# Designing a minibinder for an acidic carrier domain surface

The binding site on this carrier domain-containing protein from Pseudomonadota posed a mixed chemical problem. Exposed nonpolar side chains lay among aspartates and glutamates, so a binder had to cover greasy surface while accommodating charges that are costly to strip of water.

Target sequence: MDIPKELSSLLNEVLSLGGRASGFVAETPLLGSIPELDSMAVVTLITAMEERFGIVVDDDDIDGETFATFGSLAAFVQDKLGA

Starting design, a minibinder of 72 residues: PSKAEMDRRYAATAEAFVRSYKRRVAGKTGLSDLEKHRRALEKLIRILSRLEGAGEDFRKDREVVERLLAAL

Nothing here was measured; all structures and outcomes came from computational prediction.

In the starting model, the binder's first helix crossed target Met40 and Val43 and paired arginines with target Glu50 and Glu51. Its second helix followed the acidic stretch from target Asp59 to Asp63, and its third lay against target Ser39. Every substitution was made in the binder, and each trial was compared with the current lead, initially the starting design.

## The acidic rim and the neighbouring nonpolar patch

In trial 1, Arg24Lys was predicted to be tolerated, with no gain, and was not carried forward. On the first helix, Arg24 had rested against target Glu50 and formed a salt bridge with it. Lysine kept the contact and the positive charge but lost the bridge, suggesting that this particular ion pair contributed little.

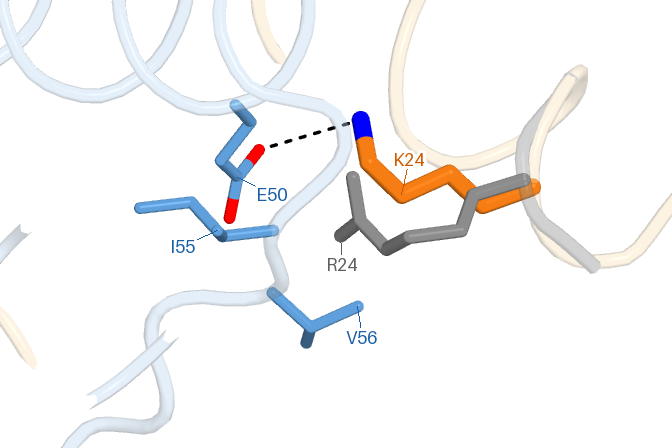
Arg24Lys is shown near target Glu50, Ile55 and Val56, with the old side chain in gray, the new one in orange and the target's residues in blue. Here and below, any dashes link polar atoms that lie close in one sampled model; the text counts only contacts that most of the models share.

Trial 2, Glu15Ala + Leu51Phe, outperformed the starting design in silico and became the current lead. On the second helix, Leu51 had touched target Asp63 and Phe67. Phenylalanine kept those neighbours and also reached target Leu31, Val42, Ile62 and Gly64. Nearby, binder Arg50 gained a salt bridge to target Asp63, while binder Lys43 lost its bridge to target Glu50. Position 15, on the first helix, made no lasting target contact in either form. Fuller coverage of the nonpolar patch by the ring was the likeliest explanation, although the substitutions were not tested separately.

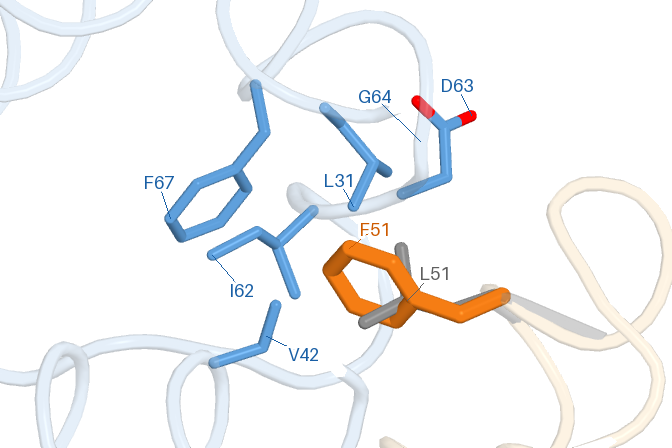
Leu51Phe is shown among target Leu31, Val42, Ile62, Asp63, Gly64 and Phe67.

Phe51Lys, in trial 3, was predicted to be severely damaging and was discarded. The variant could not be placed reliably on the target, so its contacts were unknown. Exchanging the ring for a flexible, charged chain probably removed nonpolar packing and put an amine where it would be poorly solvated, despite the target's overall acidity.

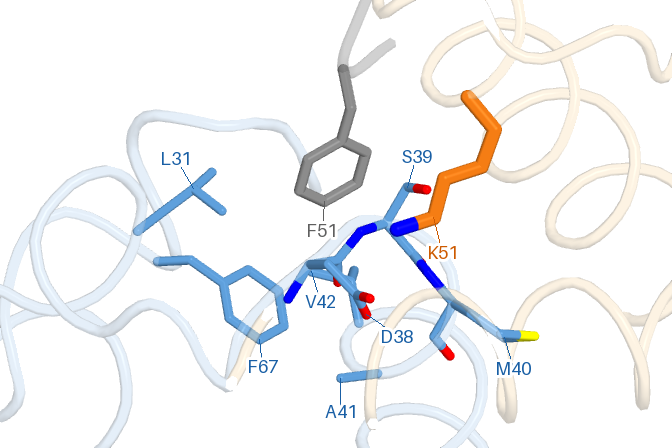
Phe51Lys is overlaid on the earlier design's pose, near target residues including Leu31, Val42 and Phe67.

In trial 4, Arg50Tyr was predicted to diminish binding sharply, and the arginine stayed. From the second helix, Arg50 had hydrogen-bonded to the backbone of target Asp59, Asp60 and Ile62 and paired with the charge of Asp63. Tyrosine merely leaned against target Ile62 and Asp63. A neutral phenol evidently could not replace a guanidinium group, which donates hydrogen bonds in several directions while complementing an acidic surface.

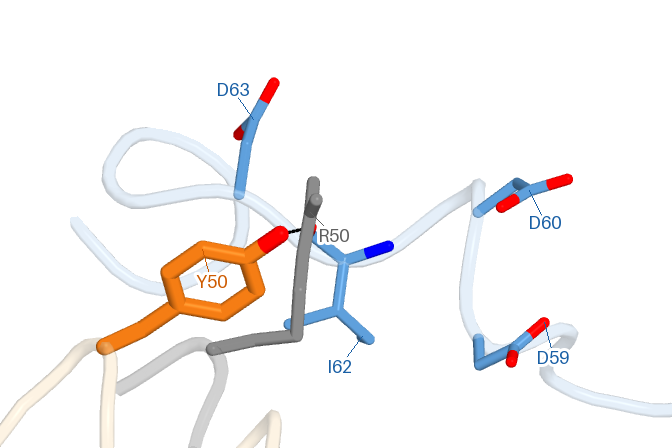
Arg50Tyr is shown beside target Asp59, Asp60, Ile62 and Asp63.

## Along the target helix from Ser39 to Glu51

Trial 5, Asp61Met, was predicted to boost binding greatly and became the current lead. On the third helix, Asp61 had hydrogen-bonded to target Ser39 and the backbone of Met40. Methionine gave up those bonds and settled against target Ser39, Met40 and Val43. A flexible nonpolar chain plausibly suited this surface better than a carboxylate, whose hydrogen bonds may not have repaid the cost of shedding water. The gain came even though binder Asp57 now lay near the like charge of target Asp38.

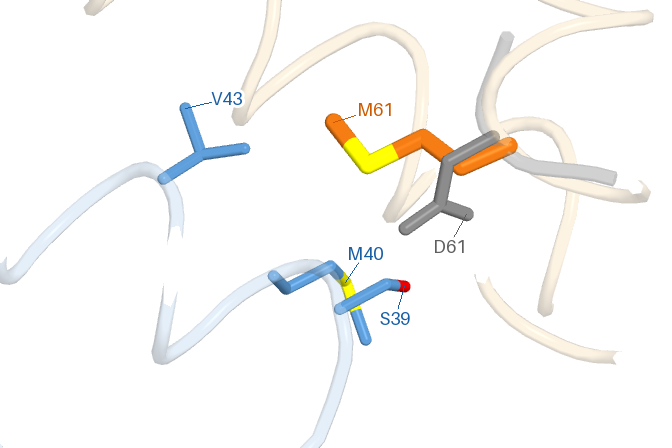
Asp61Met is shown with target Ser39, Met40 and Val43.

Asp57His, in trial 6, left predicted binding about the same and was not adopted. On the third helix, Asp57 had hydrogen-bonded to target Ser39 through both side-chain and backbone atoms. Histidine kept the bonds involving backbone, lost the one between side chains, and lay against target Asp38 and Ser39. Any relief of charge repulsion was either small or offset by the lost bond.

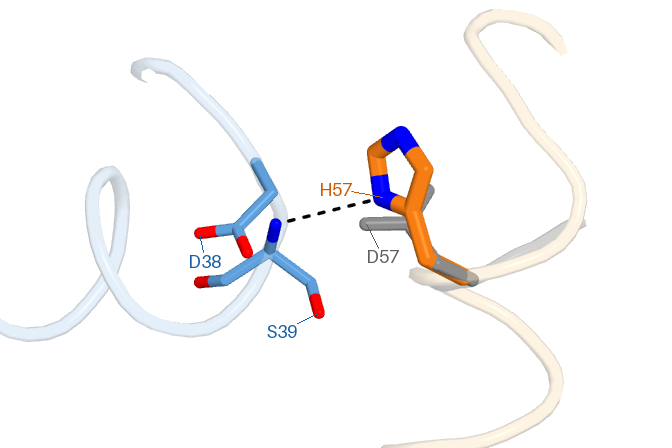
Asp57His is shown next to target Asp38 and Ser39.

In trial 7, Ser20Ala was predicted to be neutral, so the current lead stood. This first-helix position traded a hydrogen bond to target Glu51 for contact with target Thr47. Exposed hydrogen bonds compete with water, which may be why this one was dispensable.

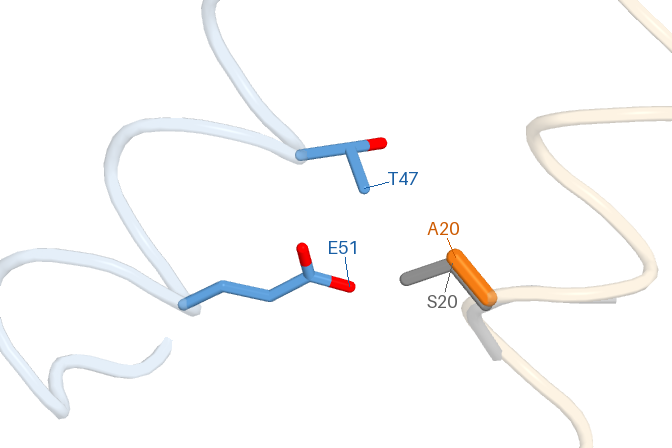
Ser20Ala is shown with target Thr47 and Glu51.

Trial 8, Asp57Ser, matched the current lead in silico and was set aside. Serine removed the negative charge near target Asp38 and preserved the backbone-mediated bonds with target Ser39, while binder Phe58 gained contact with that aspartate. As with histidine, the carboxylate appeared to offer no net benefit.

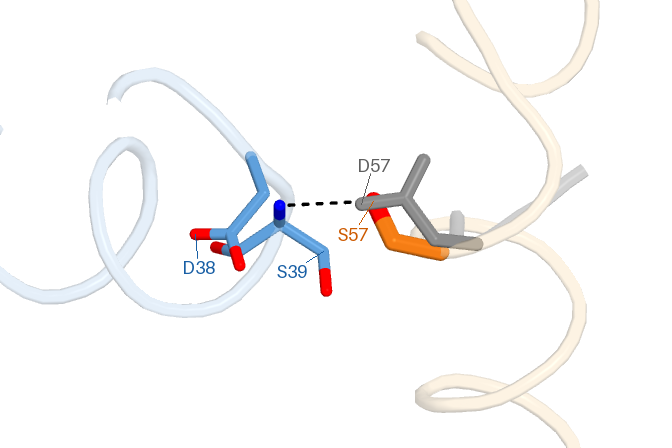
Asp57Ser is shown beside target Asp38 and Ser39.

Thr13Val, in trial 9, was predicted to be tolerated but did not displace the current lead. Both residues lay against target Met40 and Val43 from the first helix. Valine has nearly the shape of threonine, with a methyl in place of the hydroxyl, so the hydroxyl seemed unimportant here.

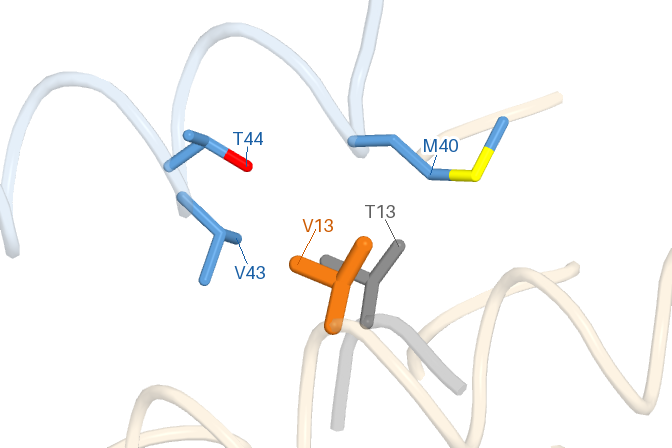
Thr13Val is shown near target Met40, Val43 and Thr44.

## The surface around target Leu31, and a binder loop

In trial 10, the Phe58Ser variant was predicted to bind far more weakly and was dropped. From the third helix, Phe58 had covered target Leu31, Ser39 and Val42, sharing part of the patch occupied by binder Phe51. Serine only grazed target Ser39. Binder Arg50 also lost its salt bridge to target Asp63 and its bond to the backbone of Asp60. Removing the ring apparently uncovered nonpolar surface and disturbed the neighbouring helix, whose new contacts with target Val43 and Ile62 did not compensate.

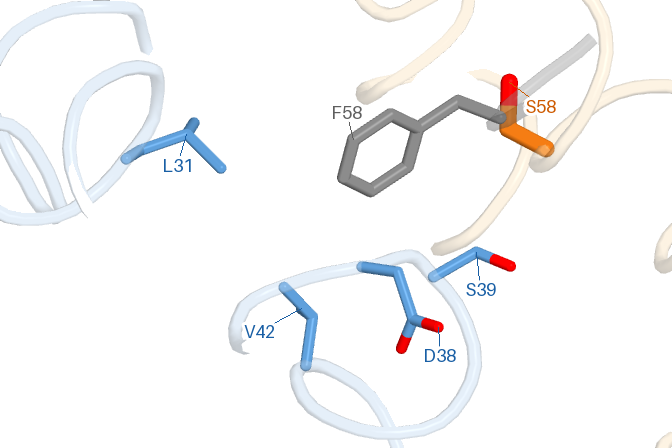
Phe58Ser is shown with target Leu31, Asp38, Ser39 and Val42.

Trial 11, Phe58Leu, underperformed in silico and was not kept. Leucine maintained contact with target Ser39 but no longer reached Leu31 or Val42. The penalty was smaller than with serine, suggesting that nonpolar bulk helped but that this position also needed the reach or flat face of the ring.

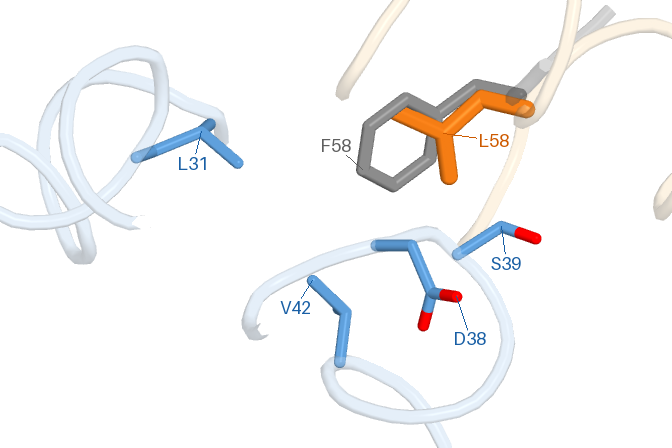
Phe58Leu is shown against target Leu31, Asp38, Ser39 and Val42.

Lys28Glu, in trial 12, made no appreciable difference to predicted binding, and the lysine was retained. Neither side chain at this binder loop position engaged the target consistently. The charge reversal was probably too remote from the acidic site to matter.

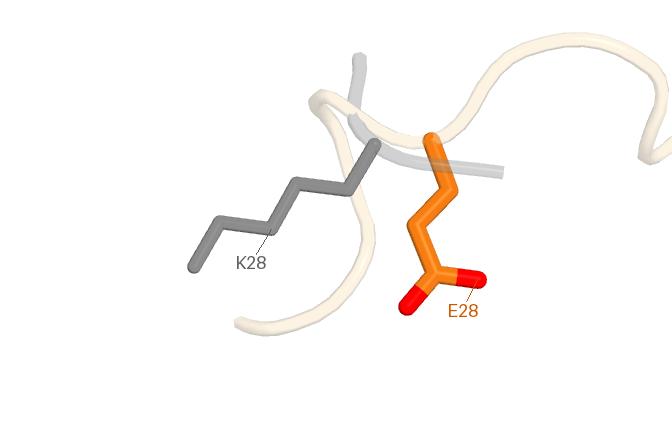
Lys28Glu is shown with no target residue close enough to be drawn.

In trial 13, Ala54His was predicted to be tolerated, leaving the current lead unchanged. Alanine on the second helix had touched target Leu31, and histidine kept that contact while extending to target Gly64. There seemed to be room for a larger residue, but the added contact brought no evident reward.

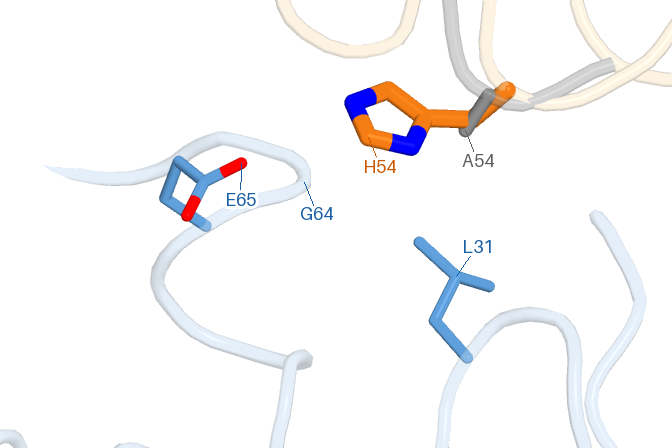
Ala54His is shown near target Leu31, Gly64 and Glu65.

Phe58Thr, in trial 14, was predicted to diminish binding and was rejected. Threonine lost the ring's contacts with target Leu31 and Val42 and only brushed Ser39. As in the serine variant, binder Arg50 lost its polar links to target Asp60 and Asp63. Leucine had spared those links and still fared poorly, so the missing nonpolar coverage was the most consistent explanation across these replacements.

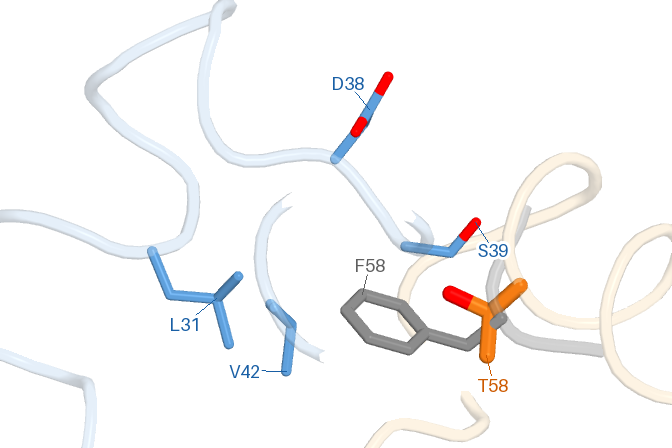
Phe58Thr is shown beside target Leu31, Asp38, Ser39 and Val42.

## Target Val43 and the flanking aspartates

Trial 15, Phe17Trp + Asp57Glu, performed like the current lead in silico and was not carried forward. On the first helix, tryptophan kept the phenylalanine's contact with target Val43 and added Ile46. Glutamate lay against target Asp38 and Ser39, retaining only the hydrogen bond to the serine's backbone. Both substitutions may have been neutral, or their effects may have cancelled.

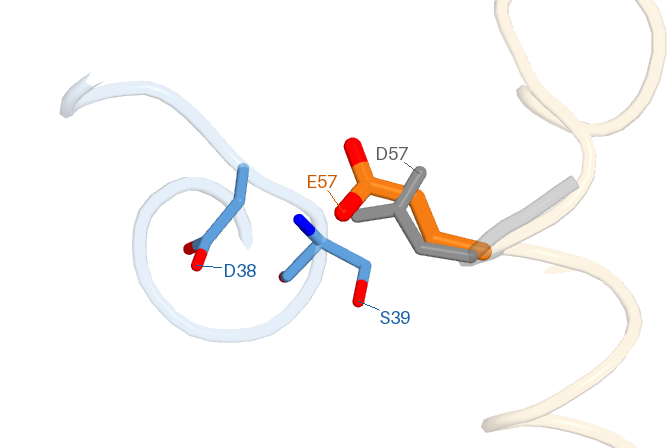
Asp57Glu is shown with target Asp38 and Ser39.

In trial 16, Lys43Tyr + Arg50Gly was predicted to be damaging, and neither substitution was kept. On the second helix, Tyr43 preserved the lysine's hydrogen bond to the backbone of target Val57 and added contact with Asp58 and Asp59. Gly50 formed a backbone hydrogen bond with target Gly64 but gave up the arginine's bonds to target Asp60 and Ile62 and its salt bridge to Asp63. Losing that network was a plausible cause, given trial 4, although the effect of Tyr43 could not be separated from it.

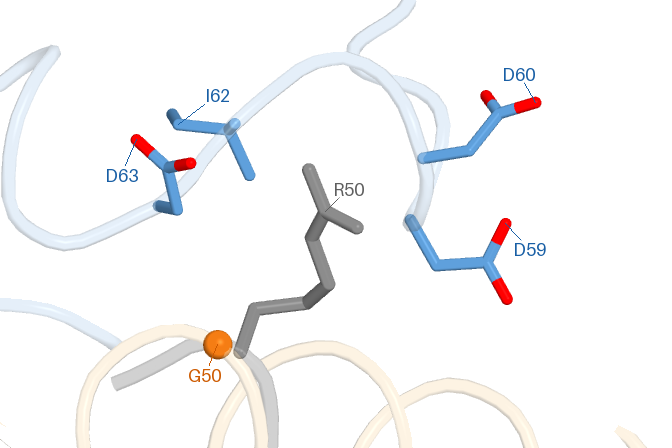
Arg50Gly is shown near target Asp59, Asp60, Ile62 and Asp63.

Phe17Tyr, in trial 17, was predicted to be neutral and was not adopted. The ring still rested on target Val43, and the added hydroxyl found no steady partner on the target. Binder Leu48 also came into contact with that valine. Together with trial 15, this suggested that position 17 could accept different aromatic residues.

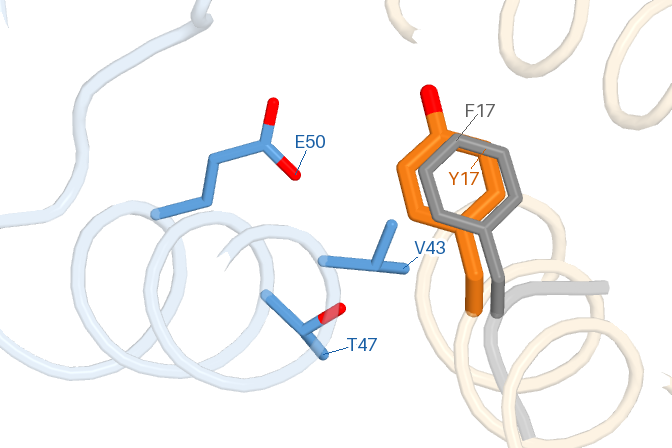
Phe17Tyr is shown with target Val43, Thr47 and Glu50.

In trial 18, the Leu44Phe + Phe58Leu variant was predicted to bind much more weakly and was discarded. On the second helix, Phe44 touched target Val43 just as leucine had, while Leu58 again fell short of target Leu31 and Val42. Binder Thr13 lost contact with target Met40, binder Phe17 with target Val43, and binder Arg50 no longer bonded to the backbone of target Asp60. The penalty exceeded that of Phe58Leu alone, implying that Phe44 added to the damage in this background, perhaps by crowding the first helix away from the target.

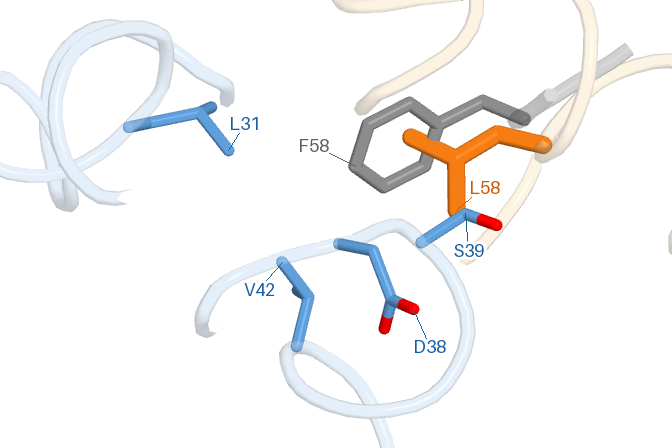
Phe58Leu is shown among target Leu31, Asp38, Ser39 and Val42.

## The whole interface

The best design overall came from trial 5 and carried Glu15Ala + Leu51Phe + Asp61Met. It far outperformed the starting design in silico, and its interface was modelled with confidence.

Final sequence: PSKAEMDRRYAATAAAFVRSYKRRVAGKTGLSDLEKHRRALEKLIRILSRFEGAGEDFRKMREVVERLLAAL

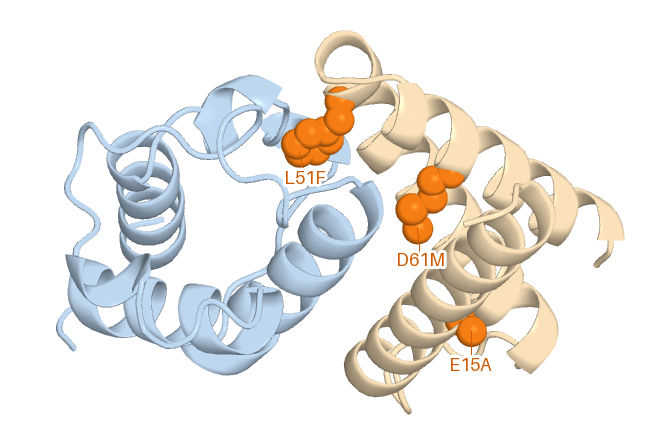
The final complex is shown with the target in pale blue, the binder in pale orange and the side chains that differ from the start as orange spheres.

For this target, the predictions favored a nonpolar centre with well-placed positive charge beside it. The preferred binder had phenylalanines at positions 51 and 58 over target Leu31 and Val42, with Phe51 also reaching target Phe67. Methionine was preferred over aspartate at position 61, against target Met40 and Val43. Arginine at position 50 tied the binder to the backbone of target Asp60 and Ile62 and to the charge of Asp63. Binder positions 13, 17, 20, 24, 28, 54 and 57 accepted the alternatives tried without improving.

The predictions argued against putting lysine at binder position 51, shrinking the ring at 58, replacing the arginine at 50 or, at least alongside Leu58, enlarging Leu44. They favored covering the exposed nonpolar surface closely while leaving the arginine's hydrogen bonds and salt bridge intact.